Nanobody variants against a Prevotellaceae pyrophosphokinase

The target was 2-amino-4-hydroxy-6-hydroxymethyldihydropteridine pyrophosphokinase from Prevotellaceae, an enzyme of folate synthesis. The site was a mostly helical surface with adjoining loops, and the binder was a nanobody of 121 residues.

Target sequence: MKSKRVKIVIALGSNVDQEAHIQKAKKWLEATFEDMTFGTSLWTEPIGLSSDKFLNTLGVGYTNVNMERTLLAIKNIERKCGRRVAGSRKGIIAVDIDLLLFDSERLHETDWNRGYVKNLLQQLGVSID

Starting nanobody: EVQLVESGGGVVQPGRSLRLSCAASGFTFSRPPMYWVRQAPGKGLEWIGNIGSNGSDNYNPSLKSLVTISRDDSTNTLYLQMNSLRAEDTAIYYCARILISIDSEPFFDYWGKGTLVTVSS

Structure prediction before any mutation:
Amino acid sequence: MKSKRVKIVIALGSNVDQEAHIQKAKKWLEATFEDMTFGTSLWTEPIGLSSDKFLNTLGVGYTNVNMERTLLAIKNIERKCGRRVAGSRKGIIAVDIDLLLFDSERLHETDWNRGYVKNLLQQLGVSID
Amino acid sequence: EVQLVESGGGVVQPGRSLRLSCAASGFTFSRPPMYWVRQAPGKGLEWIGNIGSNGSDNYNPSLKSLVTISRDDSTNTLYLQMNSLRAEDTAIYYCARILISIDSEPFFDYWGKGTLVTVSS
């Protein structure tokens, strides 16, 4: 039986050692999912507590497993990429990796309206159906 | 039918280099990430490294200065270059296609039969 691969869109964000954390996350996503392509990295201001700026990007690729297993694999990558720093505090994000699209199902709906997400979706050729 | 066939193993002296090959068929080789793993006698499986469809590679930190993975999508072939071989590198070497990685454990849906490398003085 030929399994159908499923399109995914993944958001990455980091506010500490941002370029290194984003690069490491990209490499593990590319080791896990098929045909991963990433947009340019974009800076955004933090919301709420004072922290360094976020560096963000989106990736488009394909998974061969269901959503639950895809989410578990993403959590595994976050763990591989993130080291807890001394004094783990709210607001310090080594890397967040969020699944935004699985096939036709949108997750984190409010994030789809953020300017950097719209910019990167357009850059990557992802339609907003 | 998916097939992965390793070759290039054999007996080598310590300090020498060896290049292993993995011939792939039965799937679109250029799409998935590919892995090399090994199993030394009486030991569990040890991850060596992986390479994604765009050539992005990762290595086991303990081996990173000794190994290089490459892929040739035009010939459907995965390669492992090993340098400065030591007796502890004696193992059966496998190429594998990843299904998913969860809880720091890769799950492979297809494996080769392996090729034996013996490093003997």

All structures and binding effects here were computed, and it would take experiments to confirm them. Numbering runs sequentially along each chain, without an antibody scheme.

In the starting model, the nanobody's CDR1 and CDR2 loops met the target mainly along K27 to F33, and framework W47 rested against target W28. CDR3 covered a second stretch, from target V65 to N76. Each design made one substitution in the current lead, initially the starting nanobody, and was compared with it.

S101W, in CDR3, probably left the nanobody binding less tightly. The serine had hydrogen-bonded to target N76 through both backbone and side chain. Tryptophan gives up the hydroxyl and adds a large ring, but this design could not be placed reliably on the target, so the cause of the loss was uncertain.

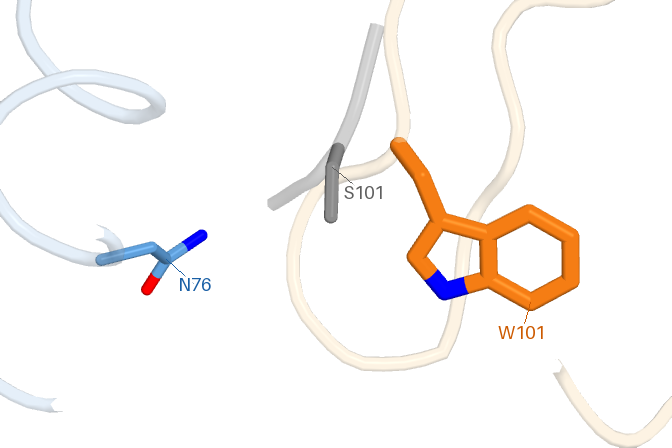
S101W beside target N76, with the old side chain in gray, the new one in orange and the target in blue. In every panel, a dashed line is a polar contact in that particular model; only those that persist from model to model count as bonds in the text.

Checked in silico, I102W looked like a large downgrade. This CDR3 isoleucine had lain against target R69 and L72, where a branched hydrocarbon suits both the leucine and the aliphatic stem of the arginine. The variant had no dependable bound structure; perhaps the indole was too bulky for that helical surface.

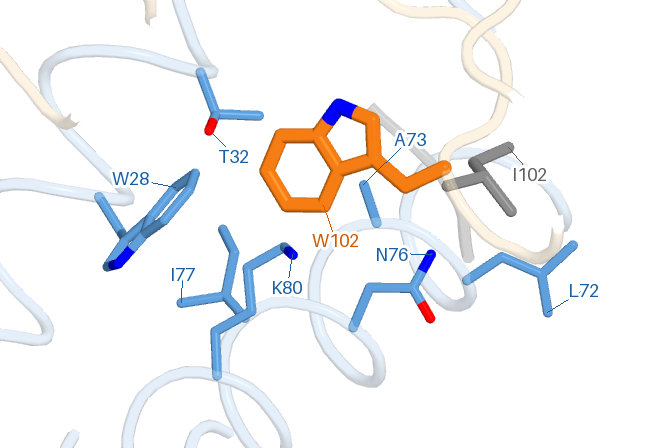
I102W among target residues including W28, L72, A73, N76 and K80.

After I102P, the predicted affinity was much lower, and the binding geometry was unresolved. Proline would offer less reach toward target R69 and L72 while constraining the loop backbone. Taken with the tryptophan result, this suggested that the position needed something close to isoleucine's shape.

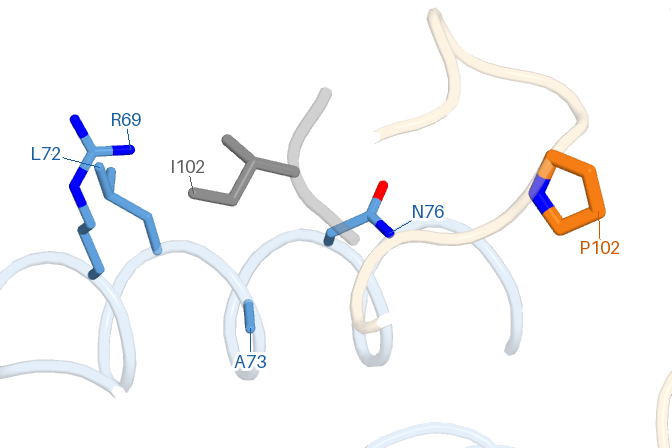
I102P laid onto the earlier design's pose, with target R69, L72, A73 and N76.

Scoring I100Q suggested far poorer binding. In the current lead, this CDR3 isoleucine sat against the nonpolar side chains of target V65 and A73. No convincing complex emerged with glutamine, whose amide would presumably have to shed water there without good hydrogen-bonding partners in return.

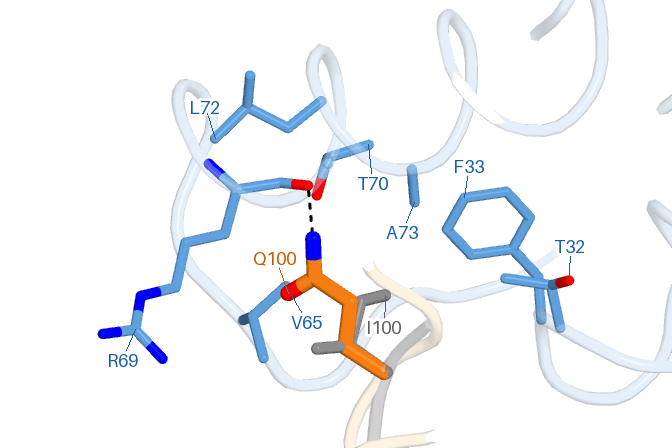
I100Q with surrounding target residues, including F33, V65, R69 and A73.

In this model, P33T appeared to leave the nanobody much worse at binding. The CDR1 proline had nestled against target A31, T32 and F33, where a helix gives way to a loop. The threonine's contacts could not be assigned, but losing the ring may have cost both a close fit and some CDR1 rigidity.

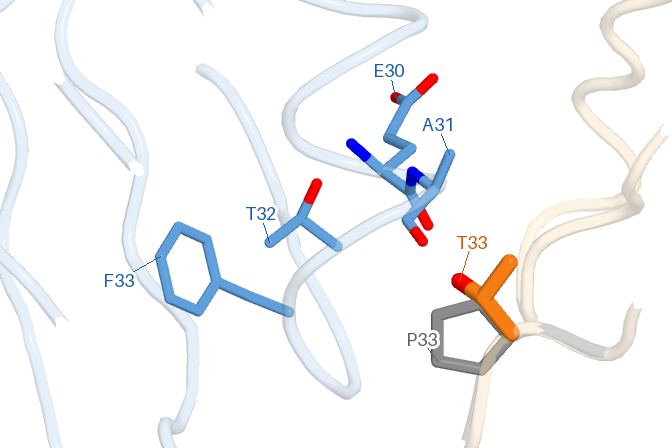
P33T superimposed on the earlier design's pose, beside target E30, A31, T32 and F33.

L99F, in CDR3, probably left the nanobody binding far less tightly. Leucine had made a hydrophobic contact with target V65. Phenylalanine is also hydrophobic, so its larger, flatter shape was the likelier problem, although the modelled complex was too uncertain to show this.

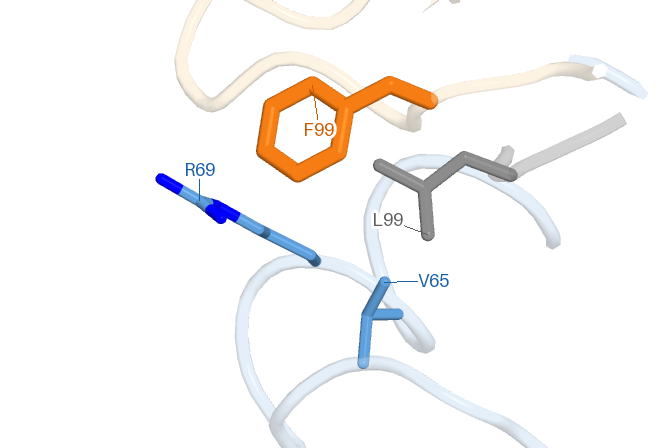
L99F next to target V65 and R69.

Tested computationally, L99V looked like a major downgrade, again without a trustworthy placement. Valine is shorter than leucine and branches nearer the backbone, so it may have fallen short of target V65. With both a larger and a smaller residue disfavored, hydrophobicity alone seemed insufficient here.

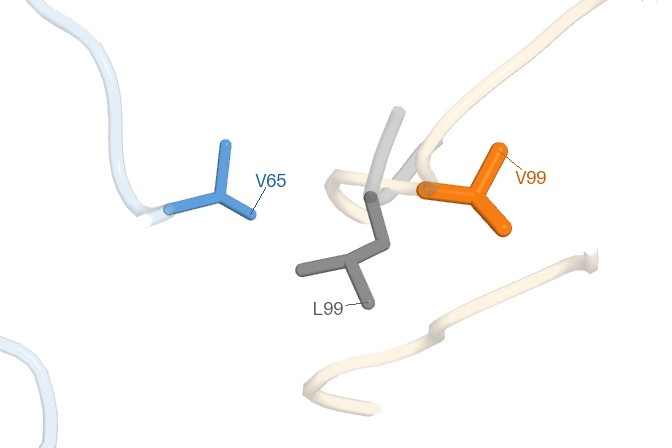
L99V next to target V65.

After S53P, in CDR2, the computed affinity was much lower. The serine had only grazed target D35, and the variant had no well-defined position on the target, so contacts did not explain the size of the drop. Proline may have distorted the loop that presented the neighboring binder residues to target E30.

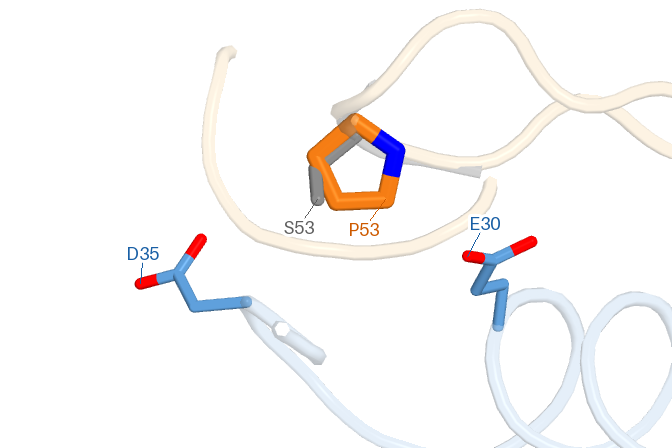
S53P laid onto the earlier design's pose, with target E30 and D35.

Scoring N54S suggested better binding, and this design became the current lead. The CDR2 asparagine had both hydrogen-bonded to target E30 and pressed against it. Serine kept the hydrogen bond without the packing, while binder P32 gained a contact with target E34. A smaller polar side chain may have satisfied the glutamate while letting CDR1 settle closer.

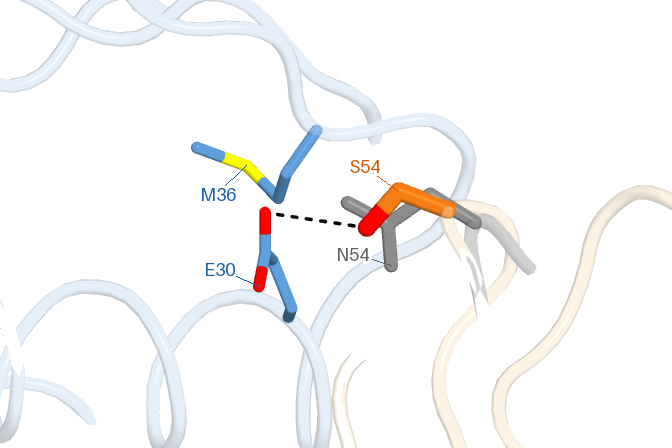
N54S with target E30 and M36.

In this model, S101W on the N54S background appeared to leave the nanobody worse at binding. Here the serine only brushed target T32, A73 and N76, so lost hydrogen bonds could hardly be blamed. The tryptophan design gave no reliable arrangement, and the contacts left the result unexplained.

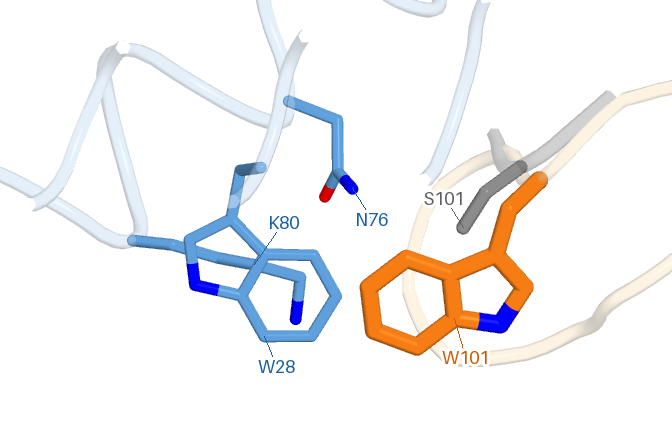
S101W with target W28, N76 and K80.

I98F, in CDR3, probably left the nanobody binding much less tightly. The isoleucine had made only glancing contact with target A31 and T32, and the variant could not be positioned with confidence. A rigid aromatic ring may have crowded the interface or disturbed the base of the loop.

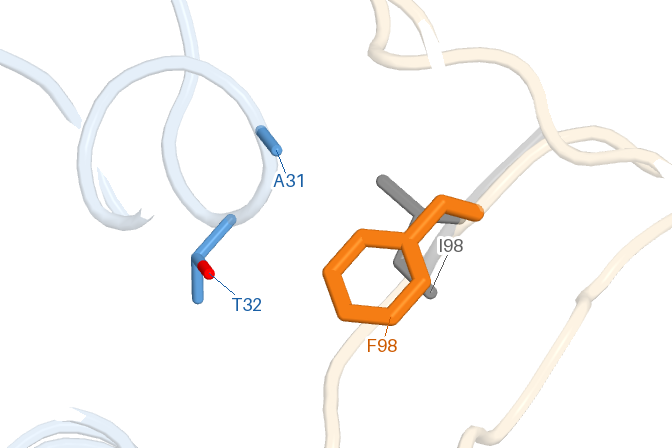
I98F beside target A31 and T32.

Checked in silico, P33L looked like a severe downgrade. Proline still lay against target A31, T32 and F33 in the current lead, whereas the leucine design had no settled binding mode. Since polar threonine and nonpolar leucine both fared badly, the compact ring and its constrained backbone seemed to be what mattered.

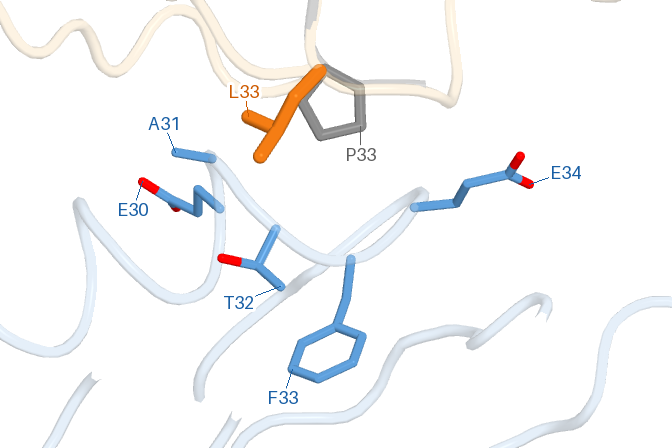
P33L superimposed on the earlier design's pose, along target E30 to E34.

After D57T, in CDR2, the predicted affinity was higher, making N54S+D57T the current lead. The aspartate's backbone had hydrogen-bonded to target K27, whereas threonine only skimmed that residue, and binder S56 lost its packing against target E30. These thinner contacts did not explain the gain. Removing a negative charge from a loop facing target E30 might have helped, as might a change in backbone preference.

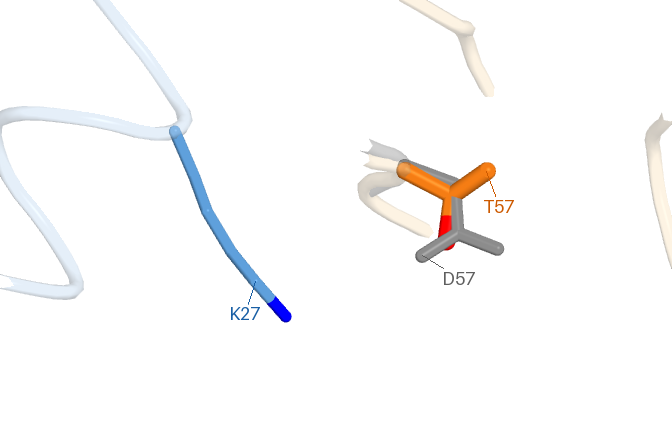
D57T beside target K27.

Scoring S56N suggested poorer binding. This CDR2 serine had hydrogen-bonded to target E30, and asparagine kept that bond while adding packing against the same glutamate. The extra contact therefore brought no net benefit. As at binder position 54, serine was preferred to asparagine, perhaps because a small hydroxyl reached the carboxylate with less crowding.

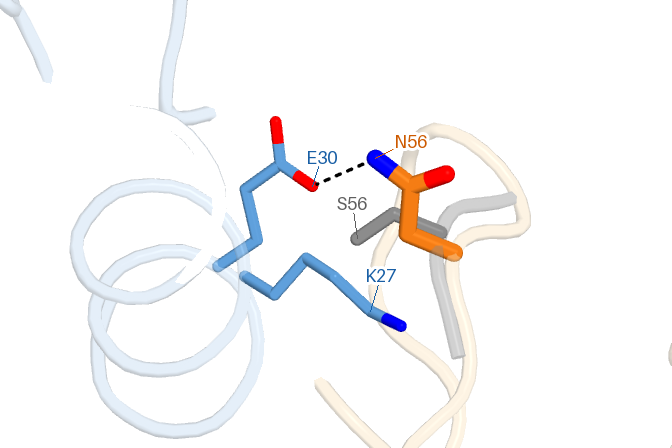
S56N with target K27 and E30.

In this model, Y35M appeared to leave the nanobody far worse at binding. The CDR1 tyrosine had hydrogen-bonded to the backbone of target A31. Methionine has neither the hydroxyl nor the rigid ring that aims it, which plausibly accounted for the loss, though the variant's own contacts were indeterminate.

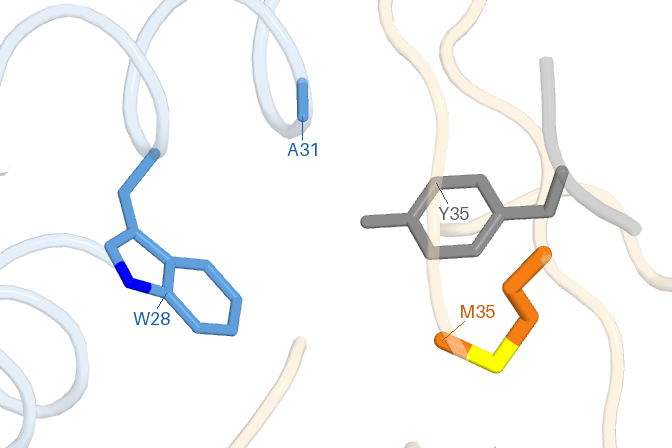
Y35M near target W28 and A31.

S101W, added to N54S+D57T, probably left the nanobody binding far more tightly, and it was carried forward. The serine had made a backbone hydrogen bond to target N76. Tryptophan retained it and laid its ring against target W28 and K80, whose aromatic surface and long aliphatic stem both suit an indole. Elsewhere in CDR3, D103 replaced S104 as a backbone partner of target N76, and binder I100 lost contact with target F33.

The new packing was a plausible source of the gain, but it did not explain why the same substitution had lost twice before. This design differed from the previous tryptophan design only by D57T, so the benefit apparently depended on that change in another loop. Possibly CDR2 now seated the nanobody in a way that accommodated the ring.

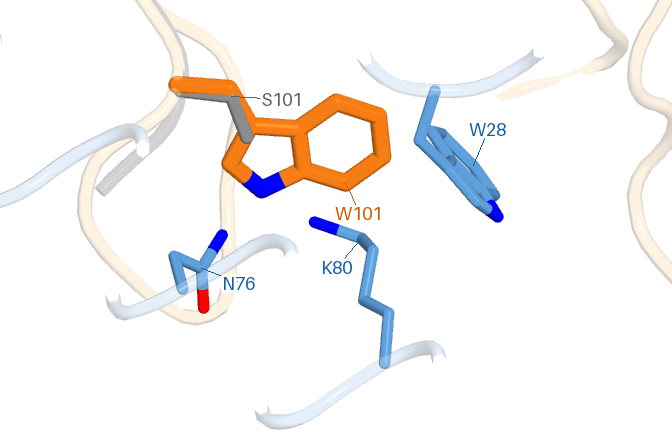
S101W with target W28, N76 and K80.

Tested computationally, N58E looked like a large downgrade. The CDR2 asparagine had hydrogen-bonded to the backbone of target K27 and rested against target K27 and W28; glutamate kept only the W28 contact. The backbone bond from binder T57 to target K27, present in the current lead, also disappeared, as did that from binder W101 to target N76, although binder I100 regained target F33. Unlike an amide, a carboxylate cannot donate a hydrogen bond to a backbone carbonyl, and losing that anchor may have shifted the whole interface.

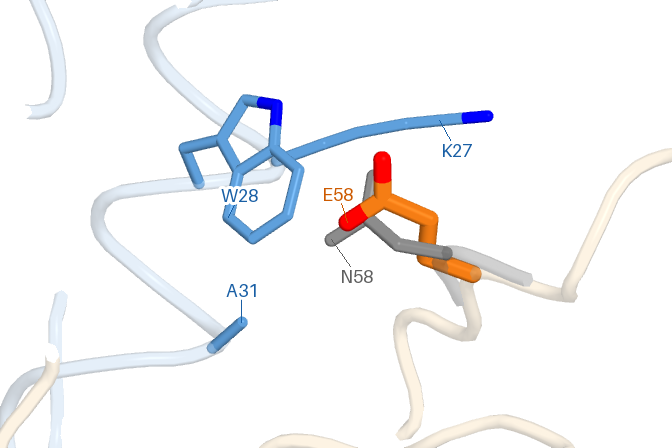
N58E with target K27, W28 and A31.

The best design overall was N54S+D57T+S101W, which had a confidently modelled interface and was predicted to bind far better than the start.

Final nanobody: EVQLVESGGGVVQPGRSLRLSCAASGFTFSRPPMYWVRQAPGKGLEWIGNIGSSGSTNYNPSLKSLVTISRDDSTNTLYLQMNSLRAEDTAIYYCARILIWIDSEPFFDYWGKGTLVTVSS

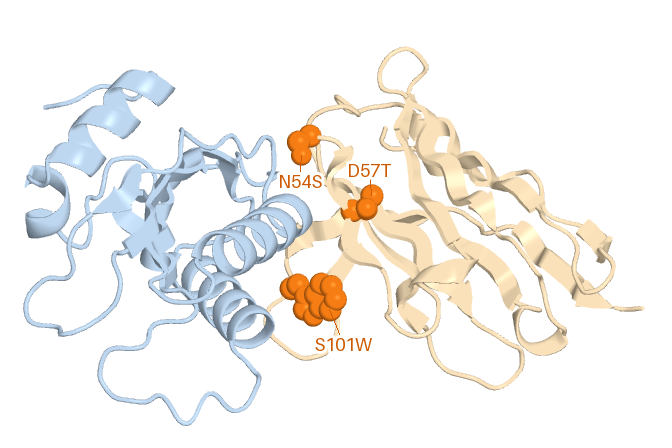
The whole final complex, with the target in pale blue, the binder in pale orange and the side chains changed by N54S+D57T+S101W as orange spheres.

For this target, the predictions favored precise hydrogen bonding and a close fit along K27 to F33. On the binder, that meant proline at 33 against the end of the helix, tyrosine at 35 and asparagine at 58 to bond with the target backbone, and small serines at 54 and 56 facing target E30. In CDR3 they favored aliphatic L99, I100 and I102 over target V65, L72 and A73, with the loop backbone bonded to target N76. Tryptophan at binder position 101, against target W28 and K80, was favored only once threonine occupied position 57 in the N54S background.

The predictions argued against aromatic bulk at binder positions 98, 99 and 102, a shorter side chain at 99, a polar one at 100, and new prolines at 53 or 102. They also disfavored replacing binder P33, enlarging S56 to asparagine, or giving up the hydrogen-bond donors of Y35 and N58.